The target was the transcriptional regulator TrmB.

Target sequence: MIDFACKEFEIDAVVKCSLNLTRADLQILKYFIENDEKYHTAENISTSLNFDLSTAQKTVKKLHEKQILIRLQSNLDGGGYVFVYKVKSKKEIKDIIMSTVQSWIRRLENELEIWADDK

Starting nanobody, numbered sequentially along the chain: QVQLAETGGGLVQPGGARTLSCAASESISGLLIGGWYRQAPGKPRELVAEIFLDNEIAYGDSLKGRFTISRDNAANTVNLQMNNLAPEDTALYYCNAHEPEEGKVDDYWGQGTQVTVSS

In silico complex, binder last:
């Protein structure tokens, strides 16, 4: 119990763990945060960070599903469309992380209560 | 190439109101997002509000309720109504727009207009 509480809170590890991110996901999220005024395509991310396009596409989909990224559809000249993504604020990301951790704490408390009562 | 020009800055008394206007050199009906950012001295630039092509609006974290963004396609402007201004709202206010192109998103900024709220 105390060993967990004594560990250093390193923000990258907290974000990665609480959002269930891979190393690549975290790198891409940090790039979005460092460029929080810009919209990006998955192709932009792939090129900028030298990831396979499929990796960039999986990550932006995942981050959007977790409500970390705003996604918009834009129509292209000549037909078709593209999705563009932008990160929400750090405050919004903090709220999502806190909600996730609080939900986990509530589940942990329930499981420990059941376990403690089991004879 | 899109050029953006901000107007409406100046000195304002606490509790006052002010409207900023952003005029675009090309039609804003084709731009992805028209928005406003601000930067106070010694602080990073932050989102105030954005209005999307479908007229959905995103506000910055602490600004909801006091500030309203609107689009006037006939006047080719994106306007920011600011109410109940406080000294904390003193900043250089920037107009911003995004335009998706083939494989990229072009980013346009105005030069900024100063709003100063007397303390």

All the structures and binding outcomes here came from computation, and none was measured.

The first design made the change F52I in CDR2, where phenylalanine had rested against the target's L72. It came out far behind the starting nanobody in the prediction. The complex could not be modelled reliably, so the contacts offered no explanation.

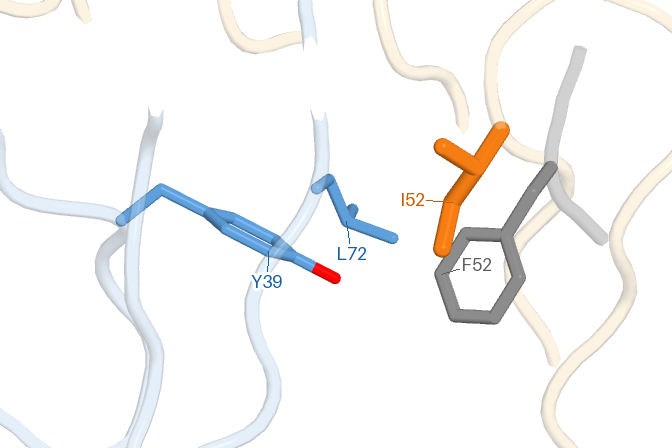
F52I near target Y39 and L72, with the old side chain gray, the new one orange and target residues blue. Each close-up shows one of several predicted models, with close polar atoms joined by dashes; some don't hold up in repeat predictions, and the text doesn't count them.

I33Y replaced a CDR1 isoleucine that lay against the target's Y39 and L72. This was computed to be strongly unfavorable. No dependable binding geometry emerged, perhaps because a bulky ring could not fit between those two side chains.

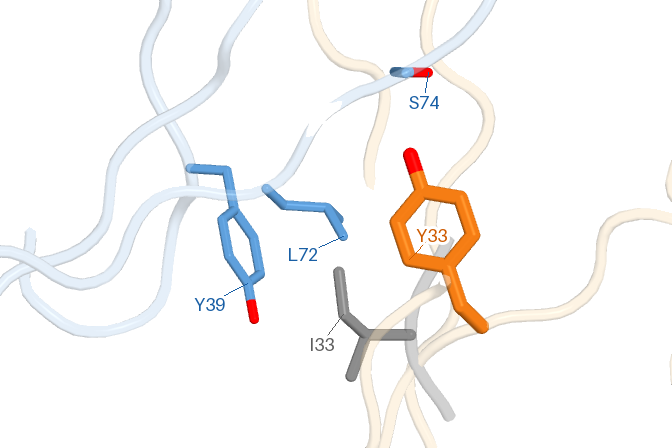
I33Y beside target Y39, L72 and S74.

In CDR3, P100T removed a proline that touched the target's S74. The design came out behind in the prediction, with its placement uncertain. Threonine is more polar and constrains the backbone less, and either difference may have mattered.

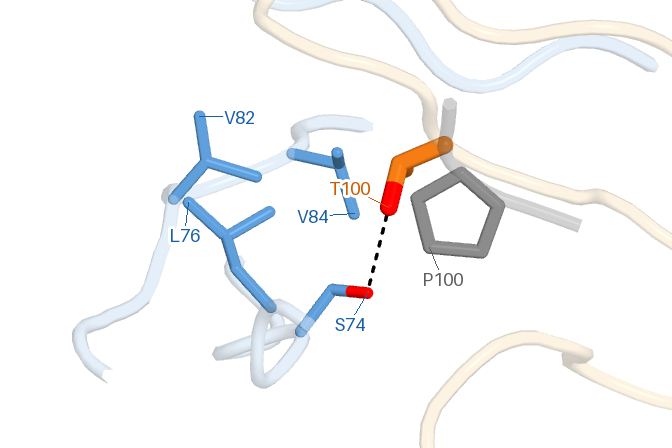
P100T near target S74, L76, V82 and V84.

I33D put an acid in place of the isoleucine contacting target Y39 and L72. The computed effect was very unfavorable, and the nanobody had no trustworthy placement. A carboxylate would probably give up water there without gaining a charged partner.

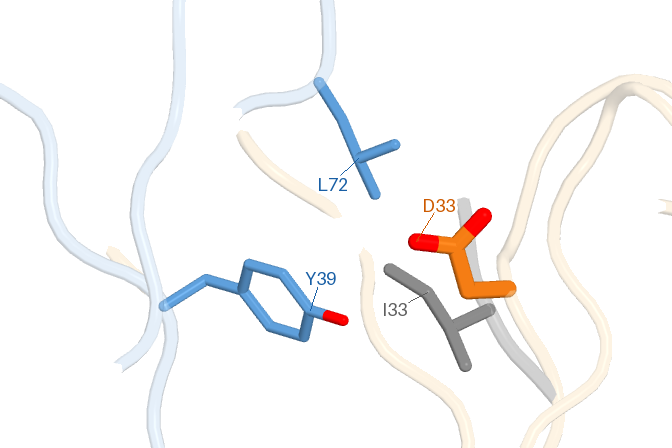
I33D overlaid on the earlier pose, with target Y39 and L72.

V105R changed a CDR3 valine that leaned on the target's Y39. It fell well behind in the prediction and yielded no reliable complex. A long, charged side chain plausibly suited this spot less than a compact, nonpolar one.

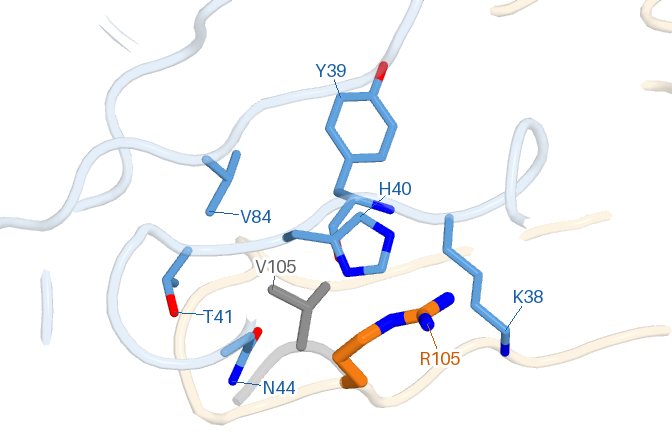
V105R overlaid on the earlier pose, with target K38, Y39, H40, T41, N44 and V84.

I33V+F52W+H98W altered three contacts at once: I33 with target Y39 and L72, F52 with L72, and CDR3's H98 with Y39. The combination was computed to be highly unfavorable. The modelled arrangement was uncertain, and although two tryptophans may have crowded the interface, no single change could be blamed.

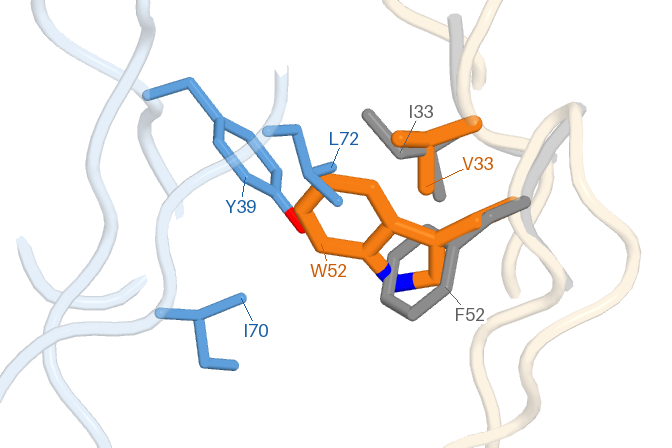
I33V and F52W overlaid on the earlier pose, with target Y39, I70 and L72.

I33L swapped the isoleucine against target Y39 and L72 for its isomer. The prediction put it behind the starting nanobody, still the running best. Leucine kept no consistent contact with the target, though the binder's D107 picked up packing against target K38. With size and hydrophobicity essentially unchanged, side-chain shape seemed to matter.

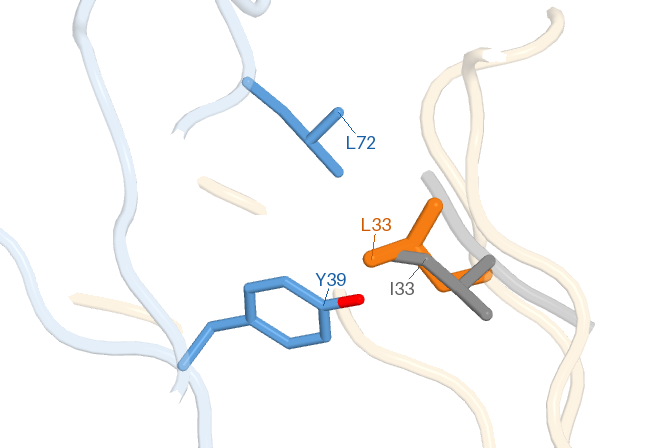
I33L with target Y39 and L72.

F52K exchanged the ring touching target L72 for a lysine. It was computed to be very unfavorable, and no convincing pose was found. A charge may have been poorly accommodated beside that leucine.

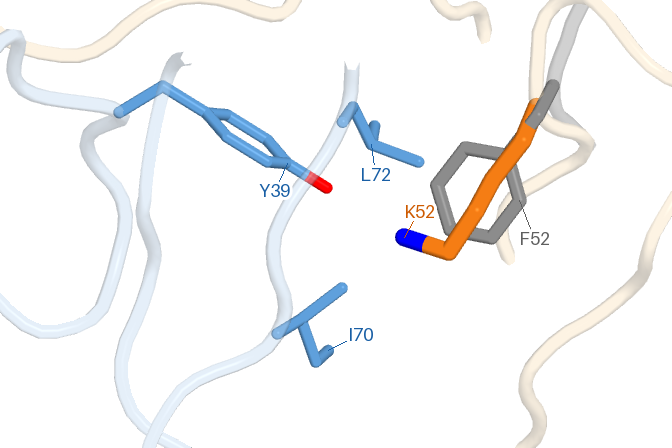
F52K overlaid on the earlier pose, with target Y39, I70 and L72.

G103R added a side chain to a CDR3 glycine that had only grazed the target's T41 and N44. This design came out far ahead in the prediction and became the running best. The arginine lay against target E43 and formed a salt bridge with it, while its backbone hydrogen-bonded to target T41. Pairing with an acid on the target's helix likely gave the loop an extra anchor.

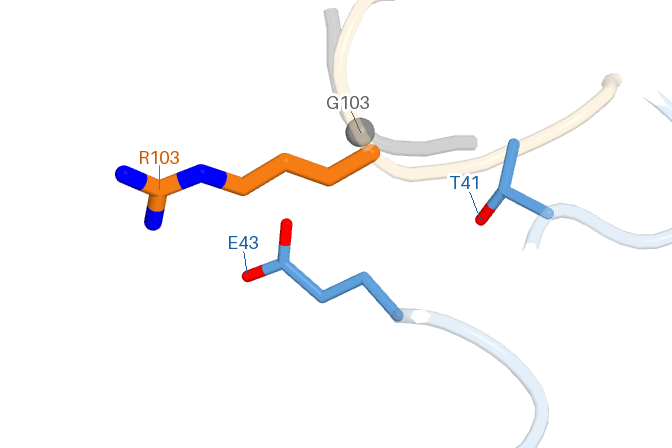
G103R with target T41 and E43.

On that background, G34V changed a CDR1 glycine that had no lasting target contact. It was computed to be favorable and was carried forward. The valine made no lasting contact either, but the binder's L32 now pressed against target S74. The benefit was probably indirect, perhaps from a stiffer backbone or better support for the neighboring loop.

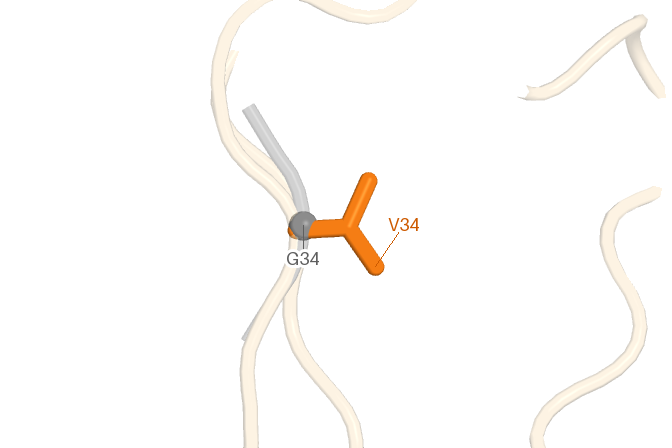
G34V, with no target residue close enough to draw.

V105P replaced a valine that by then touched the target's Y39, H40 and V84. The design landed far behind the running best in the prediction, with no credible docked structure. Proline lacks a backbone NH and restricts the chain, so it may have disrupted this stretch of CDR3.

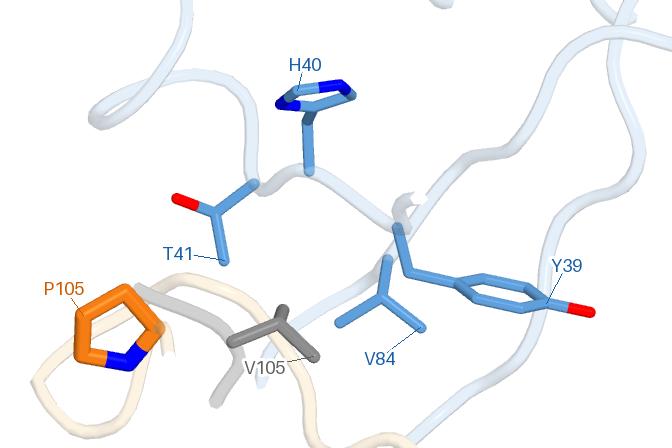
V105P overlaid on the earlier pose, with target Y39, H40, T41 and V84.

L32I+A58I+P100L spanned all three CDRs. L32 had contacted target L72 and S74, A58 had skimmed I70, and P100 had rested on S74 and V84. Together the changes came out ahead in the prediction, making this the running best.

I32 only brushed target S74 and V84, and I58 was similarly loose against Y39 and I70, while L100 settled on V82. The binder's R103 also reached V82, and H98 gained contact with target K38 and a hydrogen bond to the Y39 backbone. Meanwhile, the binder's I33 lost target L72, and its D61 lost S89 and K91. Better seating of CDR3 may have outweighed those losses, but this design alone could not apportion credit.

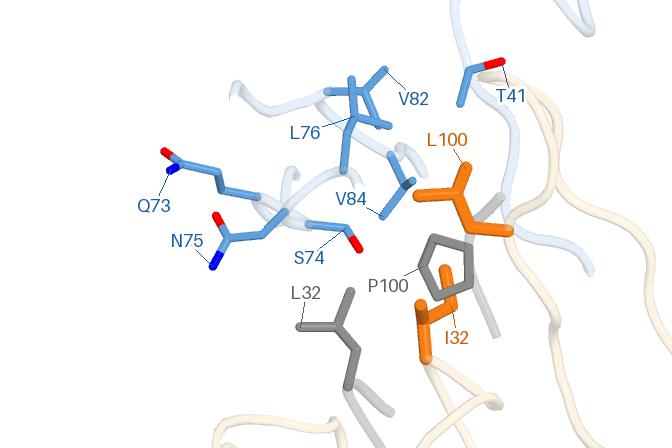
L32I and P100L with target T41, Q73, S74, N75, L76, V82 and V84.

I33P changed the isoleucine that now contacted only target Y39. The result was computed to be unfavorable. Proline still touched Y39 and the binder's V105 gained target V84, but H98 lost its hydrogen bond to the Y39 backbone. Keeping the contact was apparently not enough without isoleucine's shape or backbone geometry.

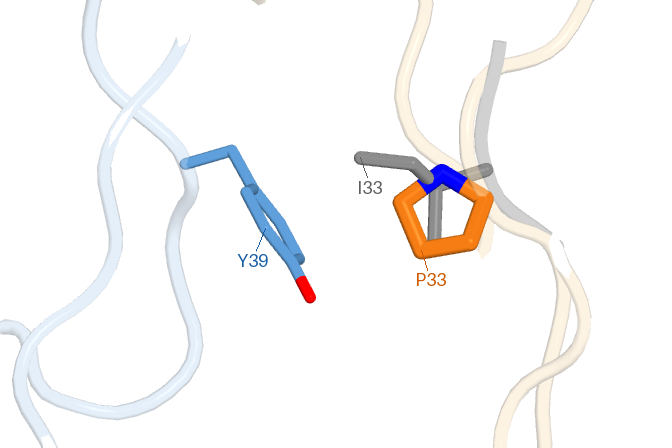
I33P against target Y39.

L100P restored the original proline in place of the leucine on target V82. It came out behind in the prediction. Proline returned to target S74 and V84, and the binder regained I33's contact with L72 and D61's bond to S89, while I58 closed on I70. However, H98 lost target K38 and the Y39 backbone bond, and R103 lost V82. This reversion isolated L100 as a contributor, probably through how it positioned CDR3.

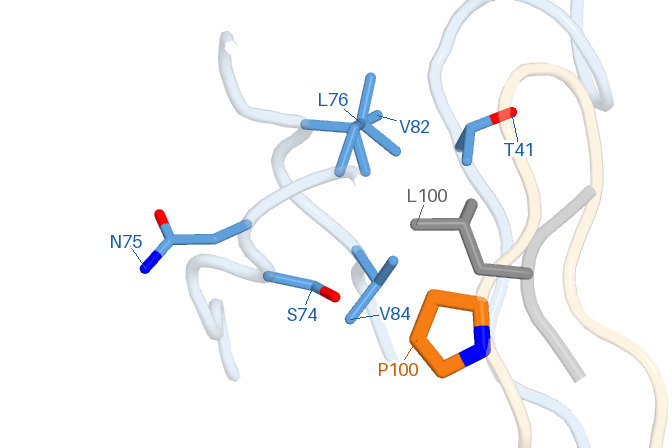
L100P with target T41, S74, N75, L76, V82 and V84.

E50W replaced a CDR2 glutamate that lay against target Y39, hydrogen-bonded to it and formed a salt bridge with K86. The change was computed to be unfavorable. Tryptophan made only glancing contact with target E37. The binder's Y37 also lost its hydrogen bond to K86, and V105 came off Y39. The acid had likely organized a polar network that an indole could not sustain.

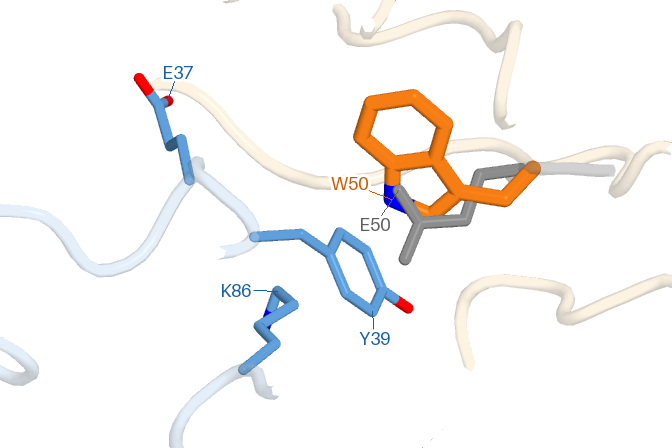
E50W with target E37, Y39 and K86.

F52V shrank the phenylalanine, which now touched both target Y39 and L72. The prediction placed it about level with the running best, which kept F52. Valine held on to L72 alone, while the binder's I32 and V105 gained target V84 and L53 gained S74. These may have compensated. A ring was therefore dispensable on this background, though the contacts did not explain why isoleucine had fared so badly on the starting one.

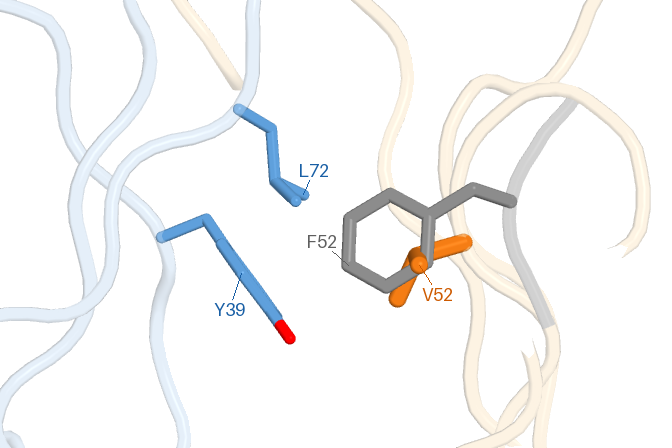
F52V with target Y39 and L72.

I32S made a small polar residue of the isoleucine that lightly touched target S74 and V84. It came out behind in the prediction, and serine had no persistent target contact. The binder lost the H98 bond to the Y39 backbone, R103's contact with V82 and K104's with E43. Gains between binder I58, D61 and D107 and target I70, S89 and K38, respectively, did not make up for this. Nonpolar bulk at 32 may have helped support CDR3.

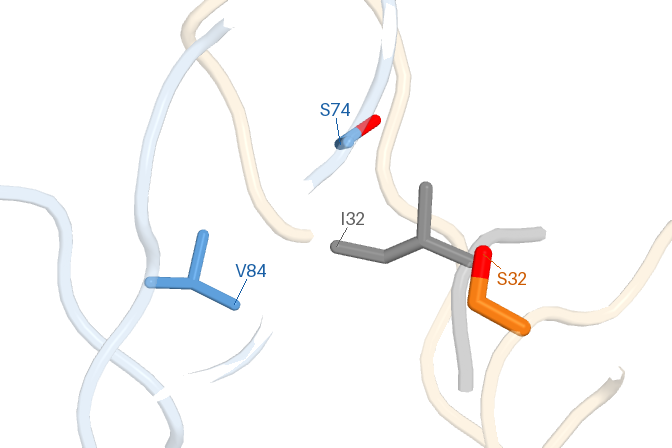
I32S near target S74 and V84.

I58F enlarged a CDR2 residue at the fringe of target Y39 and I70. It was computed to be roughly neutral, so I58 stayed. The ring reached target L72, but that apparently added little at this peripheral position.

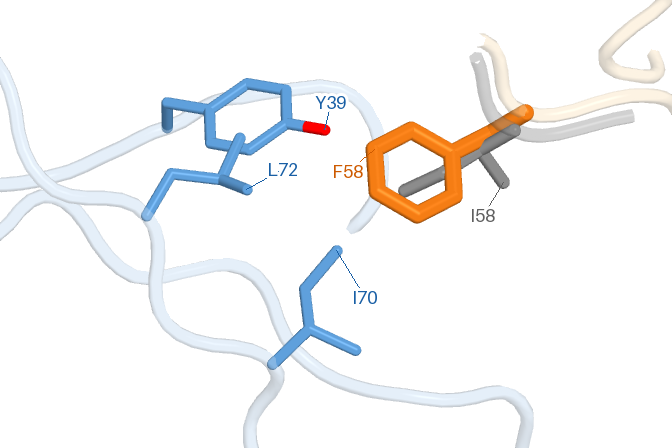
I58F with target Y39, I70 and L72.

R103V removed the arginine that lay along target E43, L76 and V82, with a salt bridge to E43 and a backbone hydrogen bond to T41. The design came out behind in the prediction. Valine kept the T41 bond and some E43 contact, but lost the salt bridge, L76 and V82. The binder's K104 also left target E43 and N44, and H98 lost its Y39 backbone bond, although I58 gained I70 and D107 paired with K38. Arginine's charge and reach both likely helped.

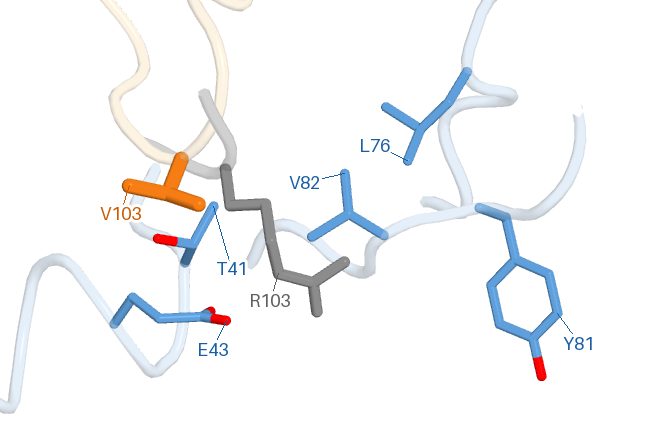
R103V with target T41, E43, L76, Y81 and V82.

The best design overall carried L32I+G34V+A58I+P100L+G103R. It came out far ahead of the starting nanobody in the prediction, with a confidently modelled interface.

Final sequence: QVQLAETGGGLVQPGGARTLSCAASESISGLIIVGWYRQAPGKPRELVAEIFLDNEIIYGDSLKGRFTISRDNAANTVNLQMNNLAPEDTALYYCNAHELEERKVDDYWGQGTQVTVSS

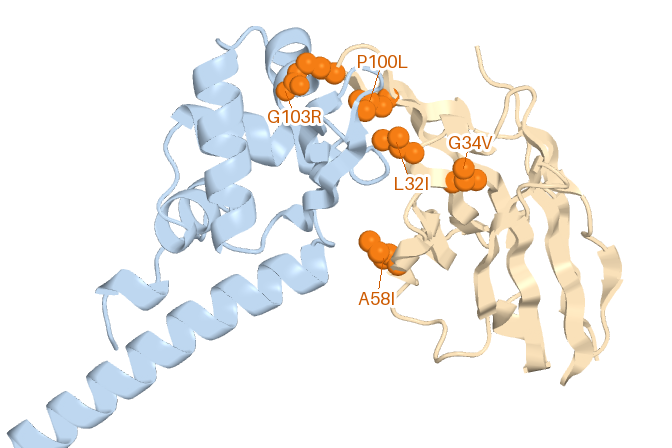
The final complex, with the target pale blue, the binder pale orange and the changed side chains as orange spheres.

The predictions favored a binder that surrounded the target's Y39 with I33, E50, F52, H98 and V105. Position 33 did best as isoleucine, 105 as a compact valine, and 50 as an acid that also paired with target K86. Position 52 needed a nonpolar side chain against target L72, with valine matching phenylalanine on the later background. In CDR3, the predictions favored arginine at 103 for target E43 and leucine at 100 for V82. They also preferred valine to glycine at 34 and nonpolar bulk at 32, while 58 accepted isoleucine or phenylalanine.

The binder's framework residues Y37, R45 and W109 met target E37, and K104 reached the helix at E43, N44 and T47, though none of these binder positions was varied. The changes to avoid, as computed, were added charge at 33, 52 or 105, proline at 33 or 105, tyrosine or leucine at 33, isoleucine at 52 and tryptophan at 50.